# Side-chain replacements in a minibinder against a Pacificimonas protein

The target was a polyhydroxyalkanoic acid system protein from Pacificimonas, or possibly one domain of it. Its binding site was a largely hydrophobic surface formed by β-strands and adjacent helices. All structures and binding changes described here were computed, and none was confirmed by measurement.

Target sequence: MEKTFQQDVPHKLGKAEAKRRMEDGLPKLLSMLPGGRADHRWEGDAMLMDYAALGQSASARMEVLEDRVLVTITLGGMLAAMGDKIAGMLGRGTRDMLEDKRRPR

Starting binder: QALVVVLLIIVIAALLKYLKNPDMPIETVMREMRRAIQRVQRRYRRRRRRRRREEEEEEEEEEEVEEAIRLFISYANQ

A model of the two together, with the target as the first chain:
């Protein structure tokens, strides 16, 4: 079972410059993470991150748009089971974005 | 569990701050991130001493993730 957290973050760089800054900064920031394996890759305009340490893992997705970045953080394992509680505490800023889009009735 | 999620959220928040502040050098962001990581590691070490109670470990991990998400939202909106 998984739960996702998604947040829209505005920027004024335009897509190309935002991607360039992310590619410049991300390896430096990931290198600061302790004791584990941190990887990233691009799928089109979306950057995907995976971090694993201590037998656990987490992942995130950052899709770059011209004026914003869509951030998706996936909560797995025990934390996924508690996702509704966490989302409620954050004032419903998180929605389950892993559900298929609204299906035709 | 919580530790890796919290640390990943911190990386994302730092990267977003770097993006939203074009004049900010990466070294400034790294310094702030280092401080945040050290704070999390210190809390994790303290909780590990208390981990003998398994049910409290799960609740404390949820609280840590919540705090990190709140920090992320704060940075993302500023």
């Amino acid at each position: 079972m998984e739960k996702t957290f998604q947040q829209d973050v505005p920027h004024k760089l335009g897509k190309a410059e935002a991607k360039r800054r992310m590619e410049d900064g991300l390896p430096k920031l990931l290198s600061m993470l302790p004791g584990g394996r941190a990887d990233h890759r691009w799928e089109g305009d979306a950057m995907l991150m995976d971090y694993a340490a201590l037998g656990q893992s987490a992942s995130a997705r950052m899709e770059v748009l011209e004026d914003r970045v869509l951030v998706t953080i996936t909560l797995g394992g025990m934390l996924a089971a508690m996702g509704d509680k966490i989302a409620g505490m954050l004032g419903r800023g998180t929605r389950d974005m892993l559900e298929d889009k609204r299906r035709p009735r | 569990q919580a530790l890796v999620v919290v640390l990943l959220i911190i990386v994302i928040a730092a990267l977003l701050k770097y993006l939203k502040n074009p004049d900010m050098p990466i070294e400034t962001v790294m310094r702030e991130m280092r401080r945040a990581i050290q704070r999390v590691q210190r809390r994790y070490r303290r909780r590990r001493r208390r981990r003998r109670r398994e049910e409290e470990e799960e609740e404390e991990e949820e609280e840590e993730v919540e705090e990190a998400i709140r920090l992320f939202i704060s940075y993302a909106n500023q």

The binder had 78 residues and three helices. Each mutant was made from, and compared with, the best design so far, termed the reference. Three-letter names denote target residues unless marked as the binder's.

## Helix 1 and its neighbours

The first mutant combined valine 4 to arginine with arginine 34 to leucine. The valine had rested against Tyr51, Ala53, Gln56 and Ser57, and the arginine, on helix 2, against Met32. Predicted binding was diminished. The leucine still met Met32, but the new arginine kept only Tyr51, and other helix 1 contacts were lost. A long, charged chain probably fitted position 4 poorly, although neither replacement was isolated.

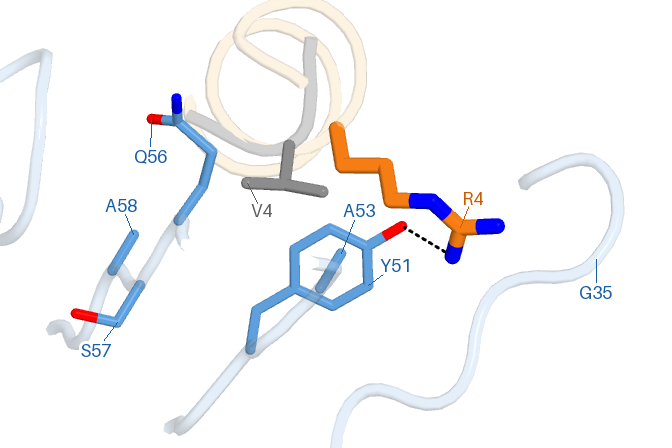
Valine 4 to arginine near Tyr51, Ala53, Gln56 and Ser57, with the old side chain gray, the new one orange and target residues blue. Dashes in these pictures mark polar contacts in a single prediction; the text follows the consensus of the predictions, so the two can differ.

Binding was next evaluated for leucine 15 to methionine with methionine 30 to glutamine. The leucine had lain among Met22, Leu26, Leu29 and Met62, and the methionine against Lys28 and Met32. The pair neither helped nor hurt predicted binding. The new methionine retained the leucine's partners and added Gly25, plausibly because it was similarly hydrophobic, while the glutamine kept only Met32.

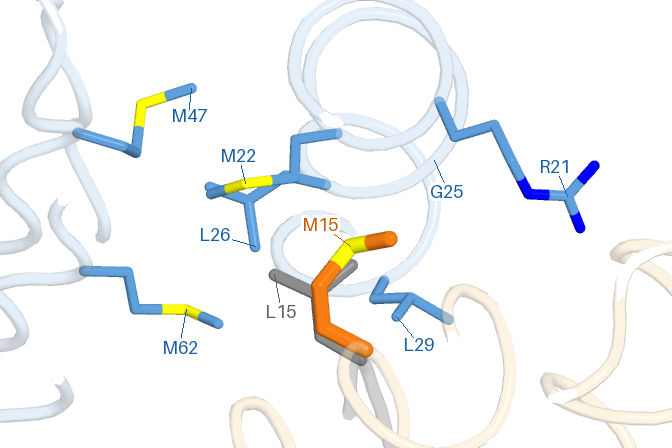
Leucine 15 to methionine among Met22, Gly25, Leu26, Leu29 and Met62.

Valine 5 to tryptophan, at a position touching Leu79, was paired with phenylalanine 72 to serine, where helix 3 met Phe5, Gln7 and Val71. Modelled binding was on par with that of the reference. The tryptophan spread over Ala58, Ser59, Ile73, Thr74, Leu75 and Leu79, whereas the serine made no lasting contact, so gain and loss may have cancelled.

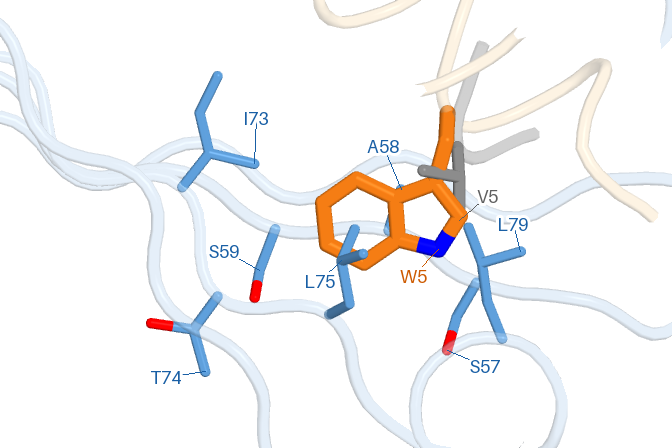
Valine 5 to tryptophan beside Ala58, Ile73, Leu75 and Leu79.

## The end of helix 1 and the face of helix 3

Tyrosine 18 to phenylalanine was combined with glutamate 66 to glycine and isoleucine 73 to methionine. The tyrosine had lain against Arg21 and Gly25, with a backbone hydrogen bond to Arg21 and another hydrogen bond to Asp24; the glutamate had touched Met89, and the isoleucine Phe5. This mutant was predicted to bind as tightly as the reference. The phenylalanine lost only the Asp24 bond, suggesting that the hydroxyl was dispensable. The glycine merely grazed Ile86, and the methionine added Gln7.

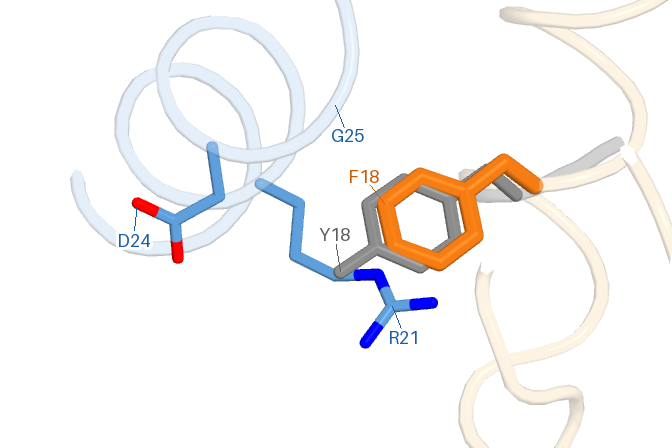
Tyrosine 18 to phenylalanine beside Arg21, Asp24 and Gly25.

Applied alone at the Phe5 contact, isoleucine 73 to arginine was predicted to be neutral. The arginine only brushed Phe5, Gln7 and Leu90, so the isoleucine's packing had apparently contributed little.

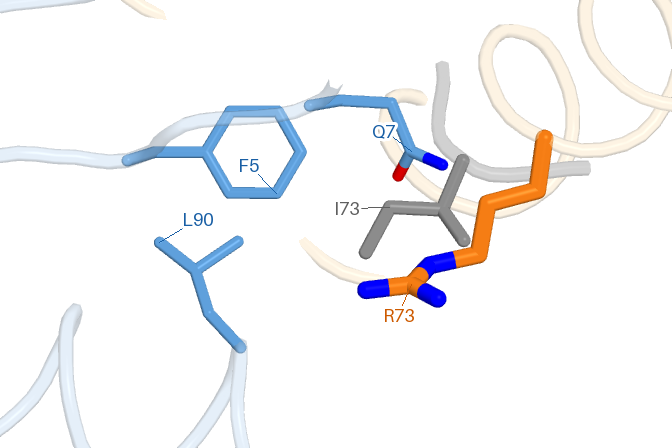
Isoleucine 73 to arginine near Phe5, Gln7 and Leu90.

Tyrosine 18 to glutamate was then examined, removing the ring that lay against Arg21 and Gly25. Computed binding was diminished. The glutamate formed no persistent contact, even with the oppositely charged Arg21, and binder Ile26 lost Leu29. Since phenylalanine had been tolerated, the ring's packing probably mattered, and Asp24 may also have repelled the new charge.

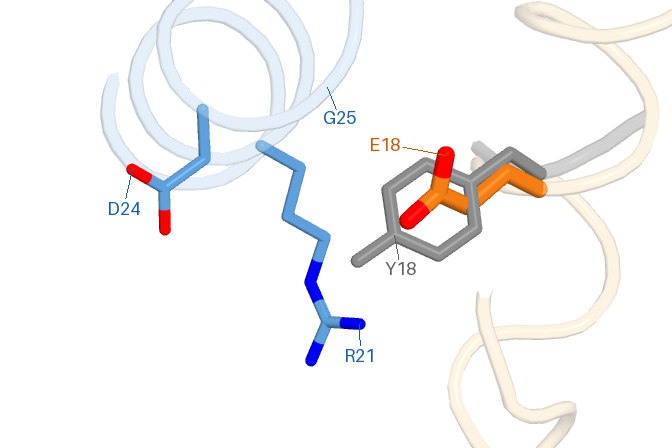
Tyrosine 18 to glutamate beside Arg21, Asp24 and Gly25.

## Helices 2 and 3 and their surroundings

Binding was evaluated for glutamine 41 to methionine, glutamate 62 to alanine and isoleucine 69 to leucine, at positions that had contacted Pro34, Met82 and Phe5, respectively. Together they helped predicted binding, and this mutant became the reference. The leucine stayed on Phe5, while the methionine and alanine only skimmed their partners. These contacts did not explain the gain.

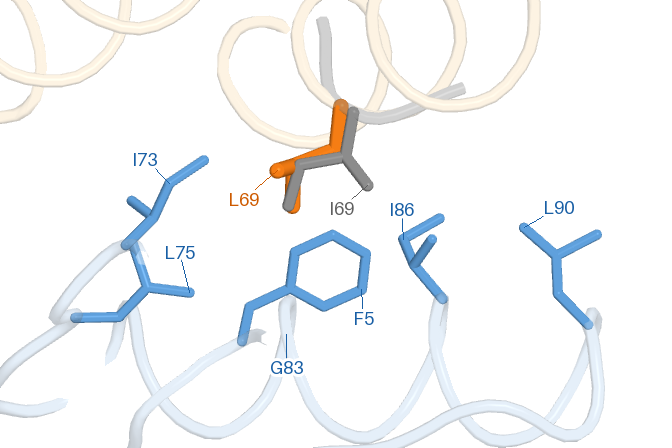
Isoleucine 69 to leucine near Phe5, Leu75, Ile86 and Leu90.

Tyrosine 18 to phenylalanine recurred with isoleucine 26 to leucine and glutamate 58 to proline. The tyrosine had engaged Arg21, Asp24 and Gly25, the isoleucine Lys28 and Leu29, and the glutamate nothing consistently. Predicted binding matched that of the reference. The Asp24 bond was again lost, while the leucine added Gly25 and the proline met Met78 and Met82. Preserving the ring and the hydrophobic character of position 26 seemed sufficient.

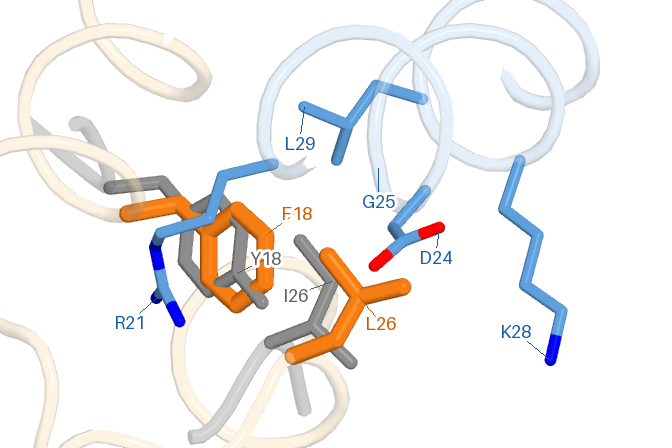
Tyrosine 18 to phenylalanine and isoleucine 26 to leucine along Arg21, Gly25, Lys28 and Leu29.

Arginine 70 to lysine altered a residue in slight contact with Met89. The mutant was expected to bind as tightly as the reference. The lysine held no stable contact, consistent with a peripheral position.

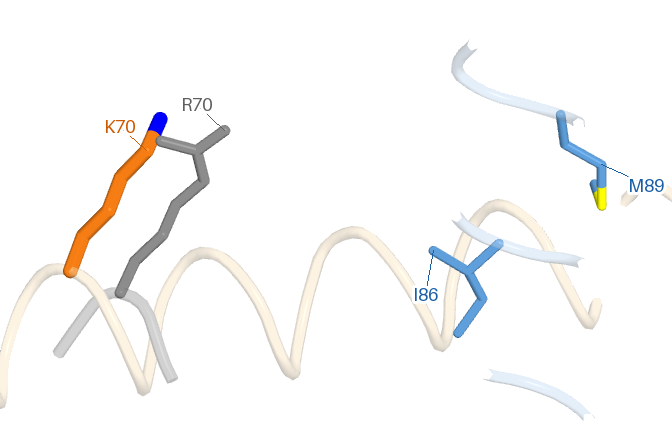
Arginine 70 to lysine near Ile86 and Met89.

Alanine 62 to glutamate reverted a residue that had been grazing Met82, and was predicted to be neutral. The glutamate regained its packing on Met82. The earlier gain therefore probably owed more to position 41, position 69 or both.

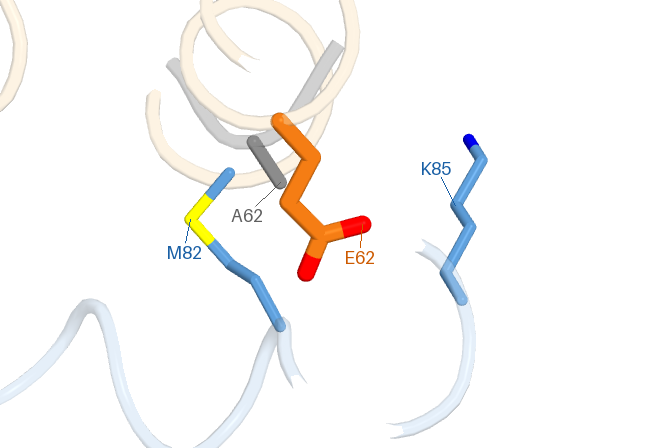
Alanine 62 to glutamate beside Met82 and Lys85.

Alanine 14 to valine, on helix 1, was examined with leucine 69 to threonine. The alanine had brushed Leu29 and the leucine had rested on Phe5. Modelled binding was unaffected. The valine pressed against Leu29, and the threonine exchanged Phe5 for Met89 and Leu90, which may have compensated for the loss.

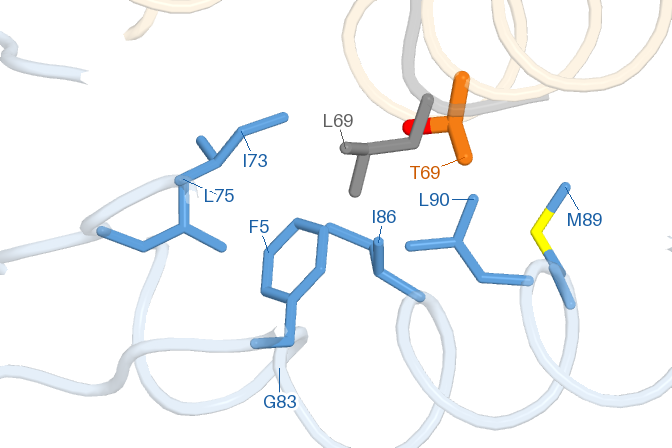
Leucine 69 to threonine among Phe5, Ile86, Met89 and Leu90.

Valine 29 to alanine and arginine 34 to valine altered helix 2 where it had lightly touched Leu29 and lain against Met32. The pair hurt predicted binding severely. Neither new residue held a contact, binder Tyr18 lost Arg21, and binder Leu8 lost Met49. Such distant losses suggested a shift of the binder, perhaps because the shorter side chains supported helix 2 less well.

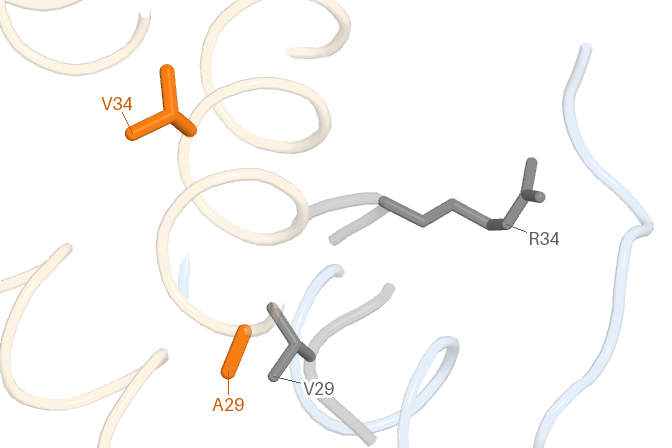
Arginine 34 to valine and valine 29 to alanine, with the old binder laid onto the new pose and no target residue near enough to draw.

## The amino terminus and helix 2

Glutamine 1 to serine shortened a residue in marginal contact with Gln56. Predicted binding was better than that of the reference, and the replacement was carried forward. The serine lightly touched Gln56 and Leu79, and binder Arg70 gained Leu90, but these small changes offered no clear explanation.

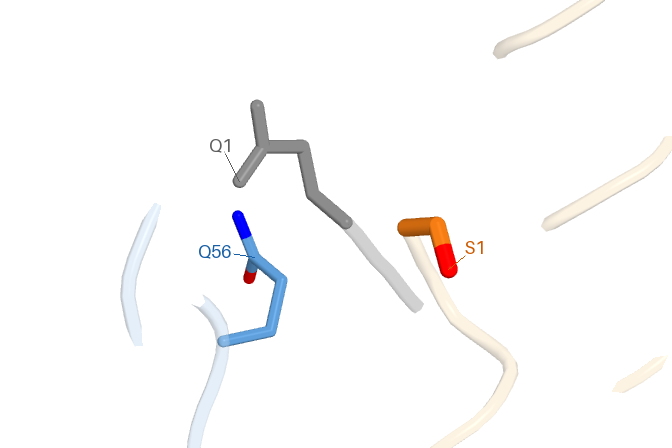
Glutamine 1 to serine near Gln56.

Valine 4 to proline was combined with isoleucine 26 to arginine and methionine 33 to arginine. The valine had occupied the patch around Tyr51 and Ala53, the isoleucine had met Lys28 and Leu29, and the methionine Leu29 and Met32. This mutant was predicted to bind far less tightly than the reference. The proline lost Ala53, binder Arg26 traded its packing for a salt bridge with Asp24, and binder Arg33 kept its partners while hydrogen bonding to the Leu29 backbone. Placing charges against a hydrophobic surface may have cost more than these bonds returned, and proline may have strained helix 1.

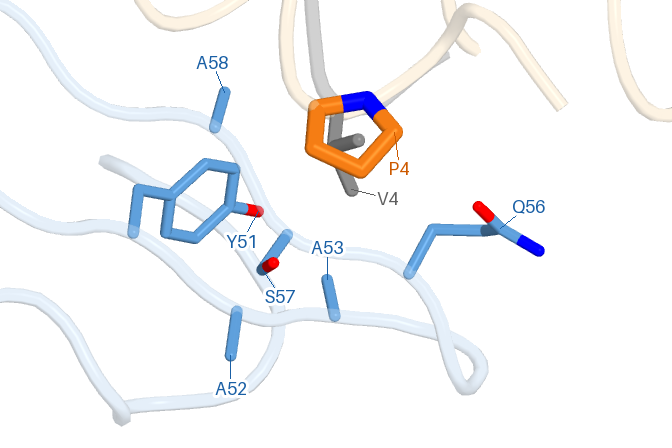
Valine 4 to proline beside Tyr51, Ala53, Gln56 and Ser57.

Methionine 30 to glutamine, at the contact with Lys28 and Met32, was paired with glutamate 66 to aspartate, against Met89. The combination was predicted to be neutral. The glutamine kept Met32 and hydrogen bonded to the Lys28 backbone, and the aspartate kept Met89. Both positions evidently tolerated polar side chains.

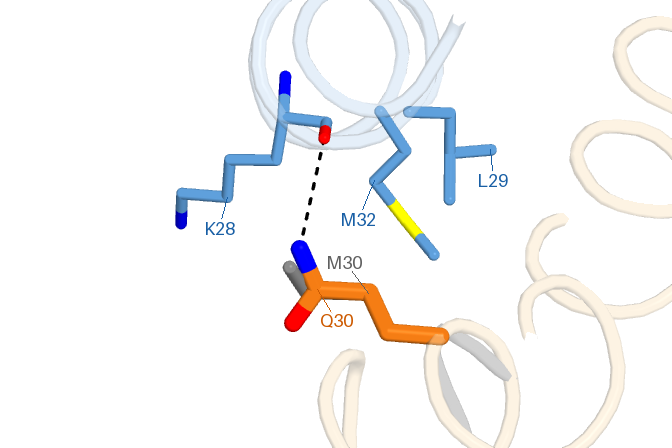
Methionine 30 to glutamine near Lys28, Leu29 and Met32.

## The hydrophobic contacts of helices 3 and 1

Phenylalanine 72 to isoleucine was examined with isoleucine 73 to arginine. The phenylalanine had covered Phe5, Gln7 and Val71, and the isoleucine had touched Phe5. Predicted binding was enhanced, and this mutant became the reference. The new isoleucine kept Phe5 and Gln7, while the arginine lay against both and hydrogen bonded to the Met89 backbone. Binder Lys20 also gained a hydrogen bond to the Pro10 backbone. Because arginine alone had been neutral in an earlier background, its smaller neighbour may have let it settle, although the replacement at 72 was never isolated.

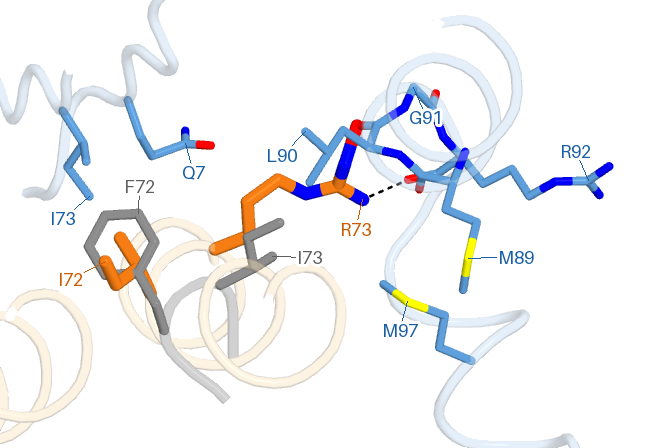
Phenylalanine 72 to isoleucine and isoleucine 73 to arginine near Gln7, Met89 and Leu90.

Leucine 15 to methionine and methionine 30 to glutamine were evaluated again, at the pocket around Met22 and Leu26 and the contact with Lys28 and Met32. They neither helped nor hurt computed binding. As before, the methionine added Gly25 and the glutamine kept only Met32; losses elsewhere on helix 1 may have offset any benefit.

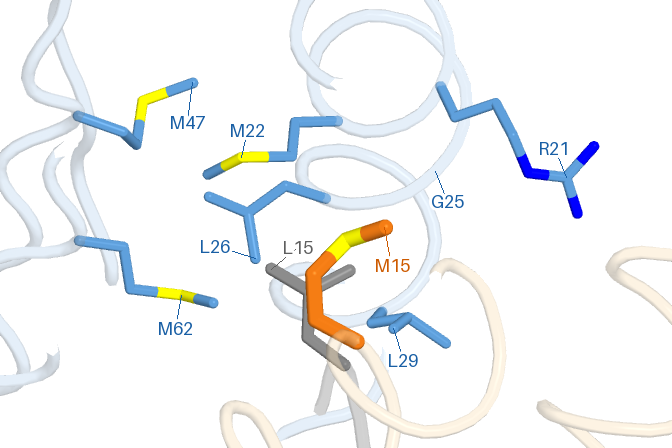
Leucine 15 to methionine among Met22, Leu26, Leu29 and Met62.

## What the target wants from a binder

The best design carried glutamine 1 to serine, glutamine 41 to methionine, glutamate 62 to alanine, isoleucine 69 to leucine, phenylalanine 72 to isoleucine and isoleucine 73 to arginine. It was predicted to bind far better than the starting binder, with a confidently modelled interface.

Final binder: SALVVVLLIIVIAALLKYLKNPDMPIETVMREMRRAIQRVMRRYRRRRRRRRREEEEEEEEAEEVEEALRLIRSYANQ

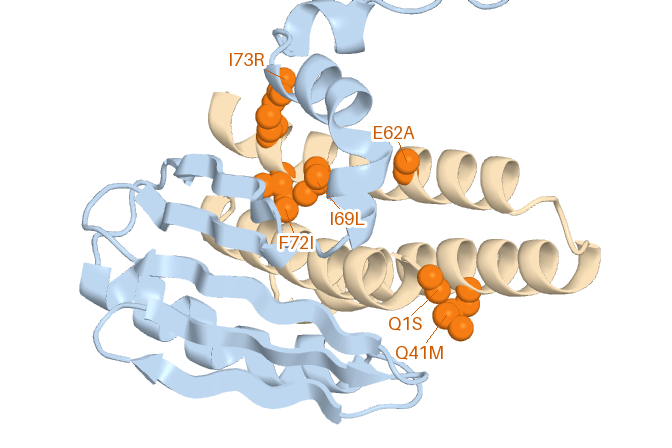
The final complex, with the target pale blue, the binder pale orange and side chains differing from the start as orange spheres.

The predictions favored a hydrophobic helix 1, with a compact valine at binder position 4 against Tyr51 and Ala53, leucine or methionine at 15, and an aromatic ring at 18 against Arg21 and Gly25. Aliphatic residues at 7, 8, 11, 12, 16 and 19 supplied much of the remaining packing, although they were never varied. On helix 2, the favored designs kept hydrophobic residues at 26 and 33 against Leu29, and arginine at 34 against Met32. On helix 3, they placed leucine at 69 and isoleucine at 72 against Phe5, with arginine at 73 reaching the Met89 backbone. Serine was preferred to glutamine at position 1, whereas 30, 62, 66 and 70 were permissive.

The predictions argued most directly against glutamate at 18. Arginine or proline at 4, arginine at 26 or 33, alanine at 29, and leucine or valine at 34 were also disfavored, but only in combinations, so their individual costs remained uncertain.